# Designing an antibody against a PucR family regulator

The target is a PucR family transcriptional regulator from an Acidimicrobiia bacterium, possibly a single domain of it.

Target sequence: MLGGIIEYDERKDGRLLETLRVYFEANCSQQDAADQLFVHHKTVRYRLTRIEELSGLDLSKHEDRINLDLALKVQSVMDVLAAGV

Starting antibody Fv, with each chain numbered sequentially: VH: EVQLVESGGGLVQPGGSLRLSCAASGYTFSSYYMNWVRQAPGKGLEWVGRIEIDVGFAQYSGKFKGRFTISADTSKNTAYLQMNSLRAEDTAVYYCARARGEFSSSLAVWGQGTLVTVSS VL: DIQMTQSPSSLSASVGDRVTITCRSSQSLISRTGINYLEWYQQKPGKAPKLLIYKASRLESGVPSRFSGSGSGTDFTLTISSLQPEDFATYYCFQSLQPPLTFGQGTKVEIK

This is the structural model for those sequences.
């Protein structure tokens, strides 16, 4: 689910995973996410389109948003554990 | 080969204007942010601003407060720094620098720089 | 704005010395994904800067392994484990977390 996004960010030095987290934190507001990320809202939209392509999910669908948000929380725990070891 | 070449530097009087060009080659121009960084003689590096080329959105250090404009022409693979109301303290070597990756702010590829001298 | 402060402003060292340069930011450089967006650049006189280290500790391709970066949050260190003649240069830290992007004032490494 997140694997394609993580791989893209590693390969392209991208910030898709961060963008997705900020998007959910901003109650799925592209403009509010753009303000927090210091980019244009069209850039957020473009990044979210890339996230949909890489994850195979549709951010307009409630269940897909829930699944991605859950995956992000799991990834956050994994990142903390890796930094601790 | 990824290459950036700045041009357009020179001598200008205070209050004058100058447009710098950054010709890019060897990569997909619109896929990376383009940054402008300057360095006054004997001084450190200073970030001027950047442009998200595909959407035409530019951001600047507040120090330049409406005097500088960053733009890009995708048909020419060229970014620009328009500098207006120039002051002596704007004398510097100006670099363009491409991001390391898409949406990255790390400055992996640099041009050779072009000197701007603002002198009465 | 995030301010970046380097220490020392200059140092003199001999070939073979271990050199340590520190950088402090006025606020944390950790992103929401836990990444420290801190870079180190090397600049020789008359030349453009060269990226050495990104994400605080990752070595850019082609950079010798004697260079290393460490630290997290607000405190970062560049270490050159055994200084070579080609390493006499000015070094800059840089935060890439958020605009306005900002450099430290630089640290000049000179021959003793």
């Amino acid at each position: 689910m997140l694997g394609g996004i993580i791989e893209y960010d590693e390969r392209k030095d991208g910030r898709l995973l961060e963008t997705l987290r900020v998007y959910f934190e901003a109650n799925c507001s592209q403009q509010d996410a753009a303000d927090q990320l210091f980019v244009h809202h069209k850039t957020v939209r473009y990044r979210l389109t890339r996230i949909e392509e890489l994850s195979g999910l549709d951010l307009s669908k409630h269940e897909d948003r829930i699944n991605l948000d859950l995956a992000l929380k799991v990834q956050s725990v994994m990142d903390v554990l890796a930094a601790g070891v | 080969e990824v290459q950036l070449v700045e041009s357009g530097g020179g001598l200008v009087q205070p209050g004058g204007s100058l447009r710098l060009s950054c010709a890019a080659s060897g990569y997909t121009f619109s896929s990376y942010y383009m940054n402008w960084v300057r360095q006054a003689p004997g001084k450190g590096l200073e970030w001027v601003g950047r442009i998200e080329i595909d959407v035409g959105f530019a951001q600047y250090s507040g120090k330049f407060k409406g005097r500088f404009t960053i733009s890009a022409d995708t048909s020419k693979n060229t970014a620009y720094l328009q500098m207006n109301s120039l002051r002596a303290e704007d004398t510097a070597v100006y670099y363009c620098a491409r991001a390391r990756g898409e949406f990255s702010s790390s400055l992996a590829v640099w041009g050779q720089g072009t000197l701007v001298t603002v002198s009465s | 704005d995030i301010q970046m402060t380097q220490s020392p402003s200059s140092l003199s060292a001999s070939v073979g010395d271990r050199v340590t340069i520190t950088c402090r930011s006025s606020q944390s450089l950790i992103s929401r994904t836990g990444i420290n967006y801190l870079e180190w650049y090397q600049q020789k006189p008359g030349k453009a800067p060269k990226l050495l280290i990104y994400k605080a500790s990752r070595l850019e391709s082609g950079v010798p392994s004697r260079f290393s970066g460490s630290g997290s949050g607000t405190d970062f260190t560049l270490t050159i484990s055994s200084l070579q003649p080609e390493d006499f240069a000015t070094y800059y830290c840089f935060q890439s977390l958020q605009p306005p992007l900002t450099f430290g004032q630089g640290t000049k490494v000179e021959i003793k």

All structures and binding outcomes here are computational predictions, not experimental measurements.

1. What does H:S106T do in CDR-H3? (H: and L: mark the antibody's heavy and light chains; unprefixed residues are the target's.) The serine only grazes D13, in a target loop. The candidate is expected to be a stronger binder and becomes the working design. Threonine grazes D13 too, so contacts don't explain the gain, though its extra methyl may steady the CDR.

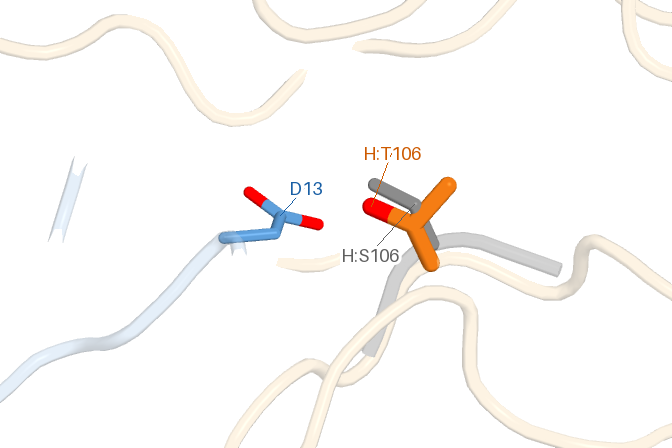
H:S106T beside D13, with the old side chain in gray, the new one in orange and the target in blue. Each close-up shows one of several predicted models, with close polar atoms joined by dashes; the discussion ignores those that don't recur across predictions.

2. What about nearby H:S104N? This serine packs against D13 and hydrogen-bonds to it. Computed binding goes down, and the serine stays. Asparagine bonds to both the side chain and backbone of D13, but the backbone of L:S96 loses its hydrogen bond to R15. The larger residue may be nudging its surroundings out of place.

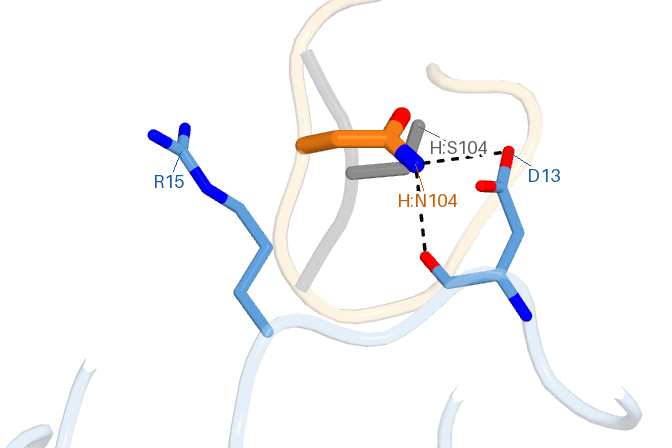
H:S104N with the target's D13 and R15.

3. How does H:V55A fare in CDR-H2? The valine rests against H40 and K42. Computed binding is about the same, so the working design keeps valine. Alanine holds on to H40 and lets go of K42, suggesting that the lysine contact contributes little.

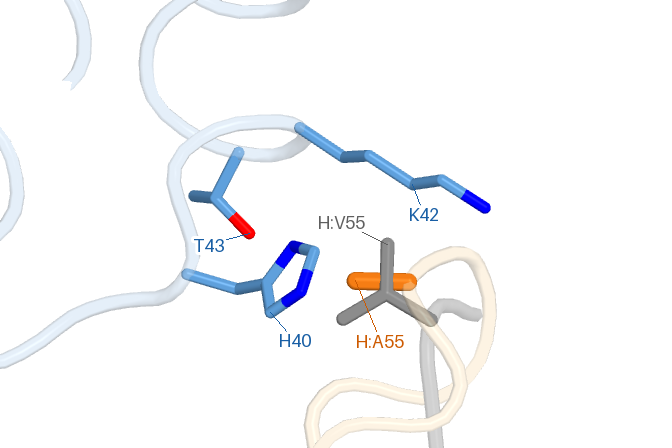
H:V55A with H40, K42 and T43.

4. What happens when H:R50M is paired with L:P99L? Both sites meet the target's F38: the CDR-H2 arginine hydrogen-bonds to its backbone, and the CDR-L3 proline packs against it. This candidate is expected to be a weaker binder and is dropped. Methionine makes no lasting contact, leucine only brushes F38, and H:E52 and H:F57 come away from V39. The hold on this loop seems to loosen, though either mutation could be responsible.

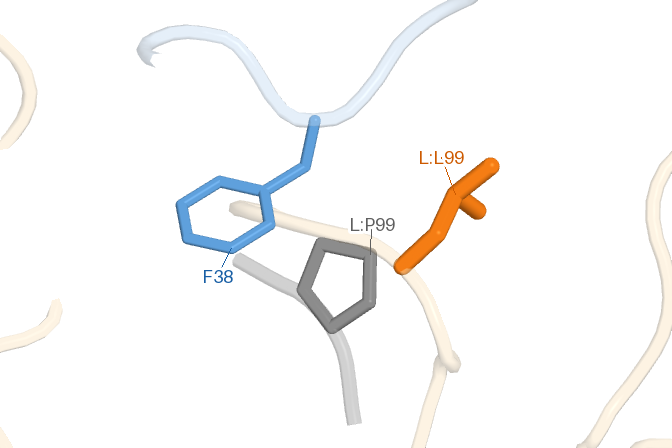
L:P99L next to F38.

5. How do H:F103Y and H:S105N work together in CDR-H3? The phenylalanine lies against Y8, L16, Y46 and R47, all in helices, while the serine just reaches R15. Computed binding goes up, and both mutations enter the working design. Tyrosine keeps that packing except at Y46, and asparagine remains marginal at R15. No new contact accounts for the gain, and neither mutation can be credited alone.

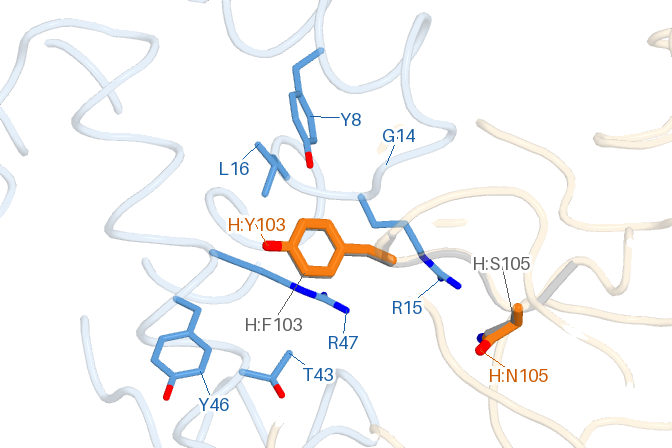
H:F103Y and H:S105N among target residues including Y8, R15, L16, Y46 and R47.

6. What follows from H:E102L, in the same CDR? The glutamate hydrogen-bonds to Y8, forms a salt bridge with the target's R50, and pairs backbone to backbone with K12. The result is expected to be a weaker binder, so glutamate remains. Leucine keeps the backbone bond and packs on K12, but the side chain's polar links vanish and H:Y103 loses touch with Y8. In this design, greasy contact apparently cannot replace them.

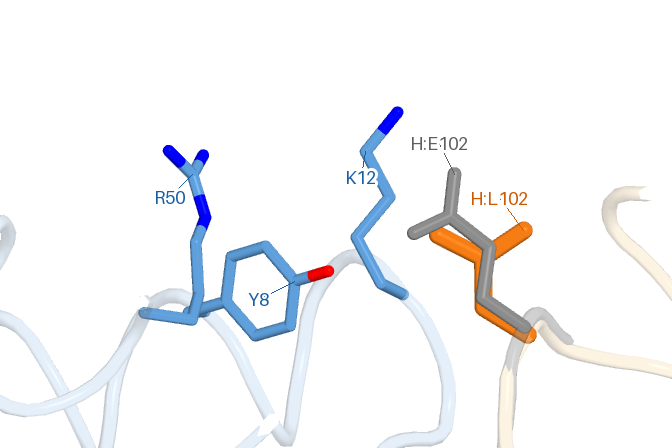
H:E102L with the target's Y8, K12 and R50.

7. What does L:P99M do by itself? The CDR-L3 proline sits against F38. Computed binding goes down sharply, and the mutation is discarded. Methionine still packs on F38, so the contacts give no explanation. Proline restricts the backbone and may hold CDR-L3 in shape, which would also fit the decline when leucine was tried here alongside H:R50M.

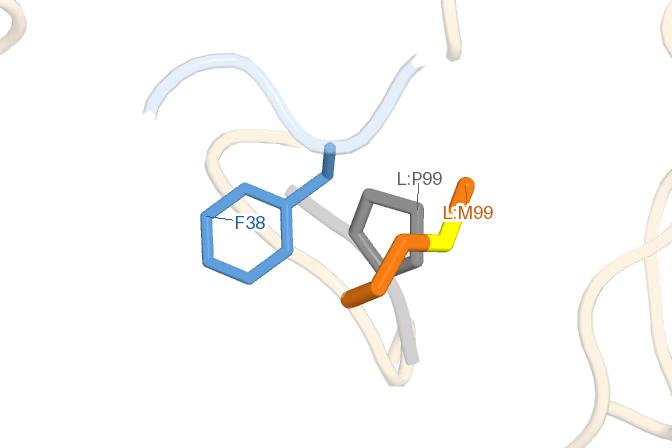
L:P99M next to F38.

8. Where do H:Y103Q and L:T33V lead? The tyrosine packs on Y8, L16 and R47, and the CDR-L1 threonine on the helical L17 and E18. The pair is expected to make a stronger binder, and the working design takes both. Glutamine keeps the tyrosine's partners, adds G14, and hydrogen-bonds to Y8 and the backbone of R15. Valine covers the same residues as threonine. A flexible amide may reach polar groups that a ring cannot, and valine may suit L17 better, but their shares are unknown.

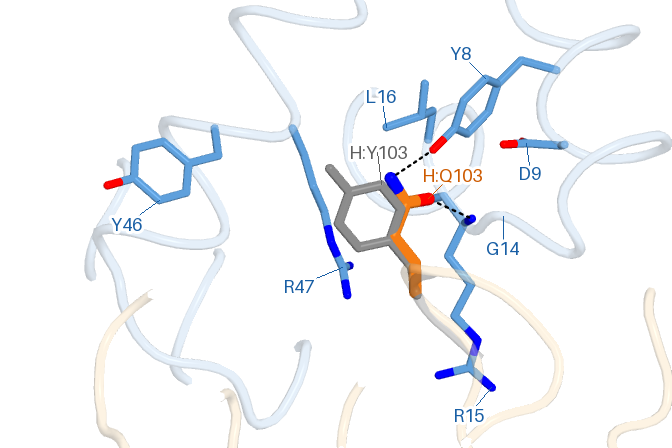
H:Y103Q among target residues including Y8, G14, R15, L16 and R47.

9. What is the effect of H:D54N with H:R100I? The CDR-H2 aspartate skims Y46, and the CDR-H3 arginine forms a salt bridge with D13. Computed binding goes down, and neither is kept. Asparagine has no persistent contact, isoleucine merely packs on D13, and H:Q103 loses Y8 and G14. Putting a hydrocarbon against a carboxylate is a plausible cost, although the pairing leaves the cause open.

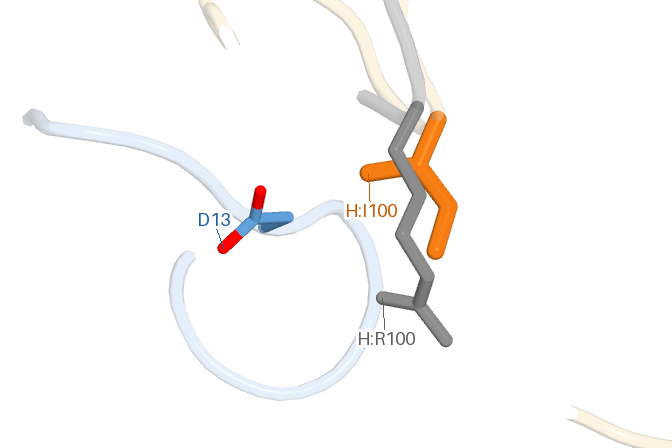
H:R100I beside D13.

10. What if H:E102L is combined with H:A99P, also in CDR-H3? The alanine has no regular target contact, and the glutamate's only link in the current design is its hydrogen bond to Y8. Computed binding holds about level, and the working design stands. Proline stays off the target, while leucine barely reaches Y8. Glutamate may have less to lose than in candidate 6, where it also had a salt bridge, or proline may offset the loss.

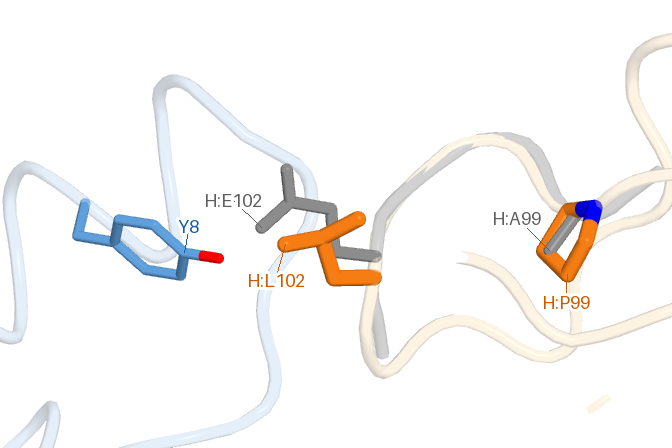
H:E102L and H:A99P, with the target's Y8.

11. And H:A99P alone? The alanine, again, has no steady partner on the target. The candidate is expected to bind about as well as the working design and is not adopted. Proline touches nothing on the target either, yet H:R100 loses its salt bridge to D13, H:E102 its bond to Y8, and H:Q103 its packing on Y8. Those contacts may be individually less decisive than they look.

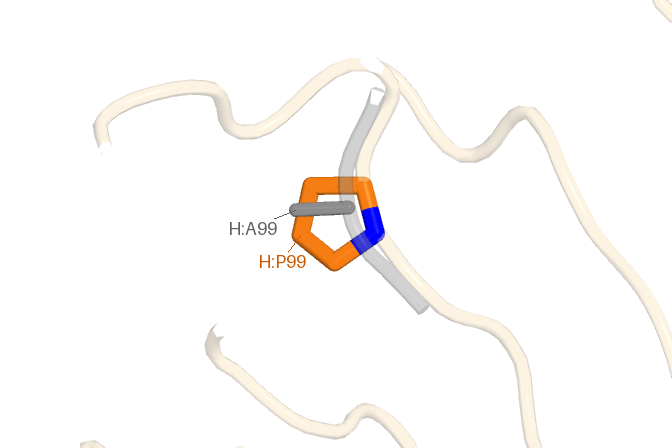
H:A99P, with no target residue near enough to draw.

12. What comes of H:F57P in CDR-H2? The phenylalanine covers V39 and H40 in the target's loop. Computed binding is essentially unchanged, and phenylalanine stays. Proline touches only H40. H:E52 gives up V39 and its bond to the H40 backbone but packs on T43, H:Q59 replaces H:R50 in bonding to the F38 backbone, and H:E102 packs on K12. The gains and losses probably balance.

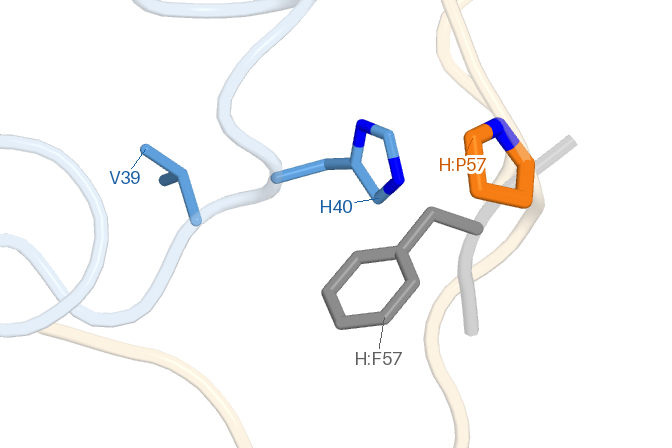
H:F57P with V39 and H40.

13. How does the light chain respond to L:V33W and L:S96W? The valine packs on L17 and E18, and the CDR-L3 serine's backbone hydrogen-bonds to R15. This is expected to be a much weaker binder, and it is set aside. L:W33 moves to R21, while L:W96 packs on R15 without the bond. L:L97 also loses its bond to R15, L:R32 leaves V22, and L:R58 parts from E10. Despite new bonds from H:Q59 to F38 and L:Y37 to E18, the bulky rings together seem to displace the light chain.

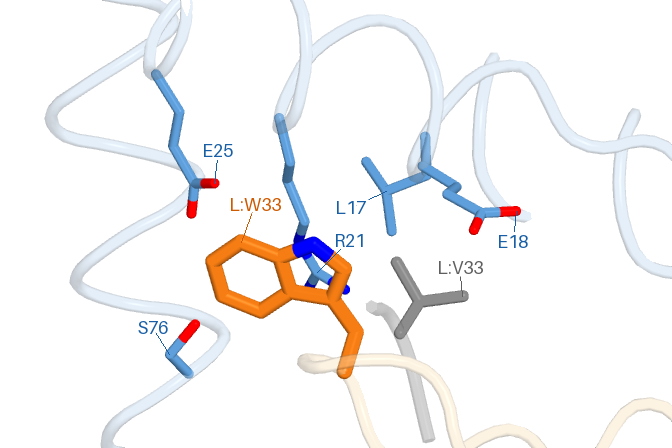
L:V33W with target residues including L17, E18 and R21.

14. What about H:Y33Q together with L:S31L? The CDR-H1 tyrosine hydrogen-bonds to R47, and the CDR-L1 serine lightly touches E18. Computed binding goes down steeply, leaving the working design as it is. Glutamine loses R47, leucine packs on E18, and L:S96 loses its bond to R15. New contacts from H:Q59 to F38, L:V33 to R21 and L:Y37 to E18 do not compensate. Glutamine may be too short, or leucine may crowd the helix.

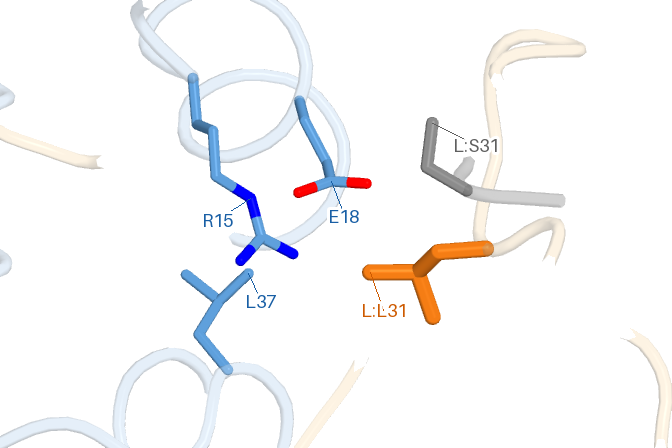
L:S31L with the target's R15, E18 and L37.

15. What do L:V33L and L:Y37W do in CDR-L1? The valine contacts L17 and E18, and the tyrosine lies against R15. The candidate is expected to be a weaker binder, so neither mutation carries forward. Leucine extends its packing to R21, tryptophan stays on R15, and H:E102 gains packing and a salt bridge with K12. The contacts don't explain the decline, but as in candidate 13, added bulk may fit poorly here.

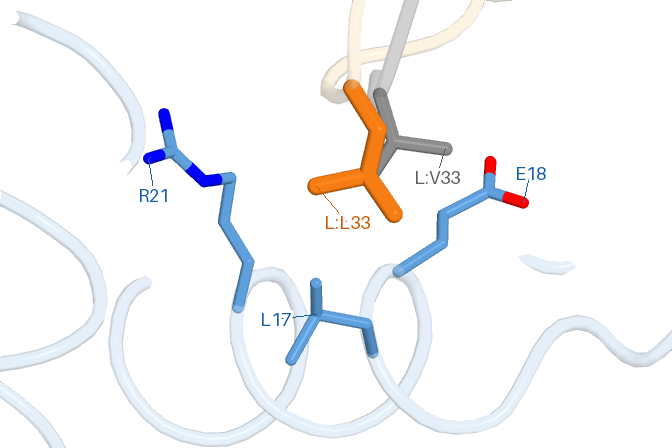
L:V33L with L17, E18 and R21.

The best design overall is candidate 8, which differs from the start by H:F103Q, H:S105N, H:S106T and L:T33V. It is expected to be a much stronger binder than the starting antibody, and its interface is modelled with confidence.

Final sequence: VH: EVQLVESGGGLVQPGGSLRLSCAASGYTFSSYYMNWVRQAPGKGLEWVGRIEIDVGFAQYSGKFKGRFTISADTSKNTAYLQMNSLRAEDTAVYYCARARGEQSNTLAVWGQGTLVTVSS VL: DIQMTQSPSSLSASVGDRVTITCRSSQSLISRVGINYLEWYQQKPGKAPKLLIYKASRLESGVPSRFSGSGSGTDFTLTISSLQPEDFATYYCFQSLQPPLTFGQGTKVEIK

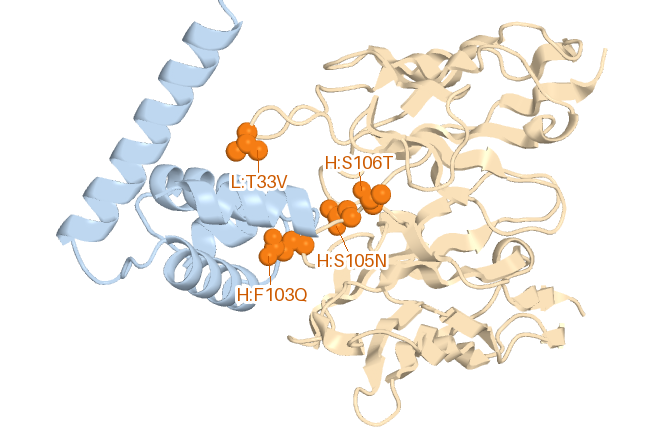
The final complex, with the target in pale blue, the antibody in pale orange and the changed side chains as orange spheres.

So what does this target want? Around D13, the predictions favor polar partners: a small serine at H:104, with positive charges at H:100 and L:55. Glutamine at H:103 packs among Y8, G14, L16 and R47 while making hydrogen bonds, and threonine is preferred to serine at H:106. Glutamate at H:102 bonds to Y8, though its value depends on context, and tyrosine at H:33 reaches R47.

On the light chain, the predictions favor a compact valine at L:33 against L17 and E18, with L:Y37 and the backbones of L:S96 and L:L97 holding R15. L:R32 and L:R58 supply positive charges for E25 and E10. At the F38–H40 loop, proline is favored at L:99, with H:R50 and H:E52 providing backbone hydrogen bonds, while H:55 and H:57 tolerate the smaller residues tried.

The modelled results argue against replacing L:P99, enlarging H:S104, adding bulk near R15 and E18, and swapping charged contacts for greasy ones. Extra contacts alone are a poor guide to predicted binding.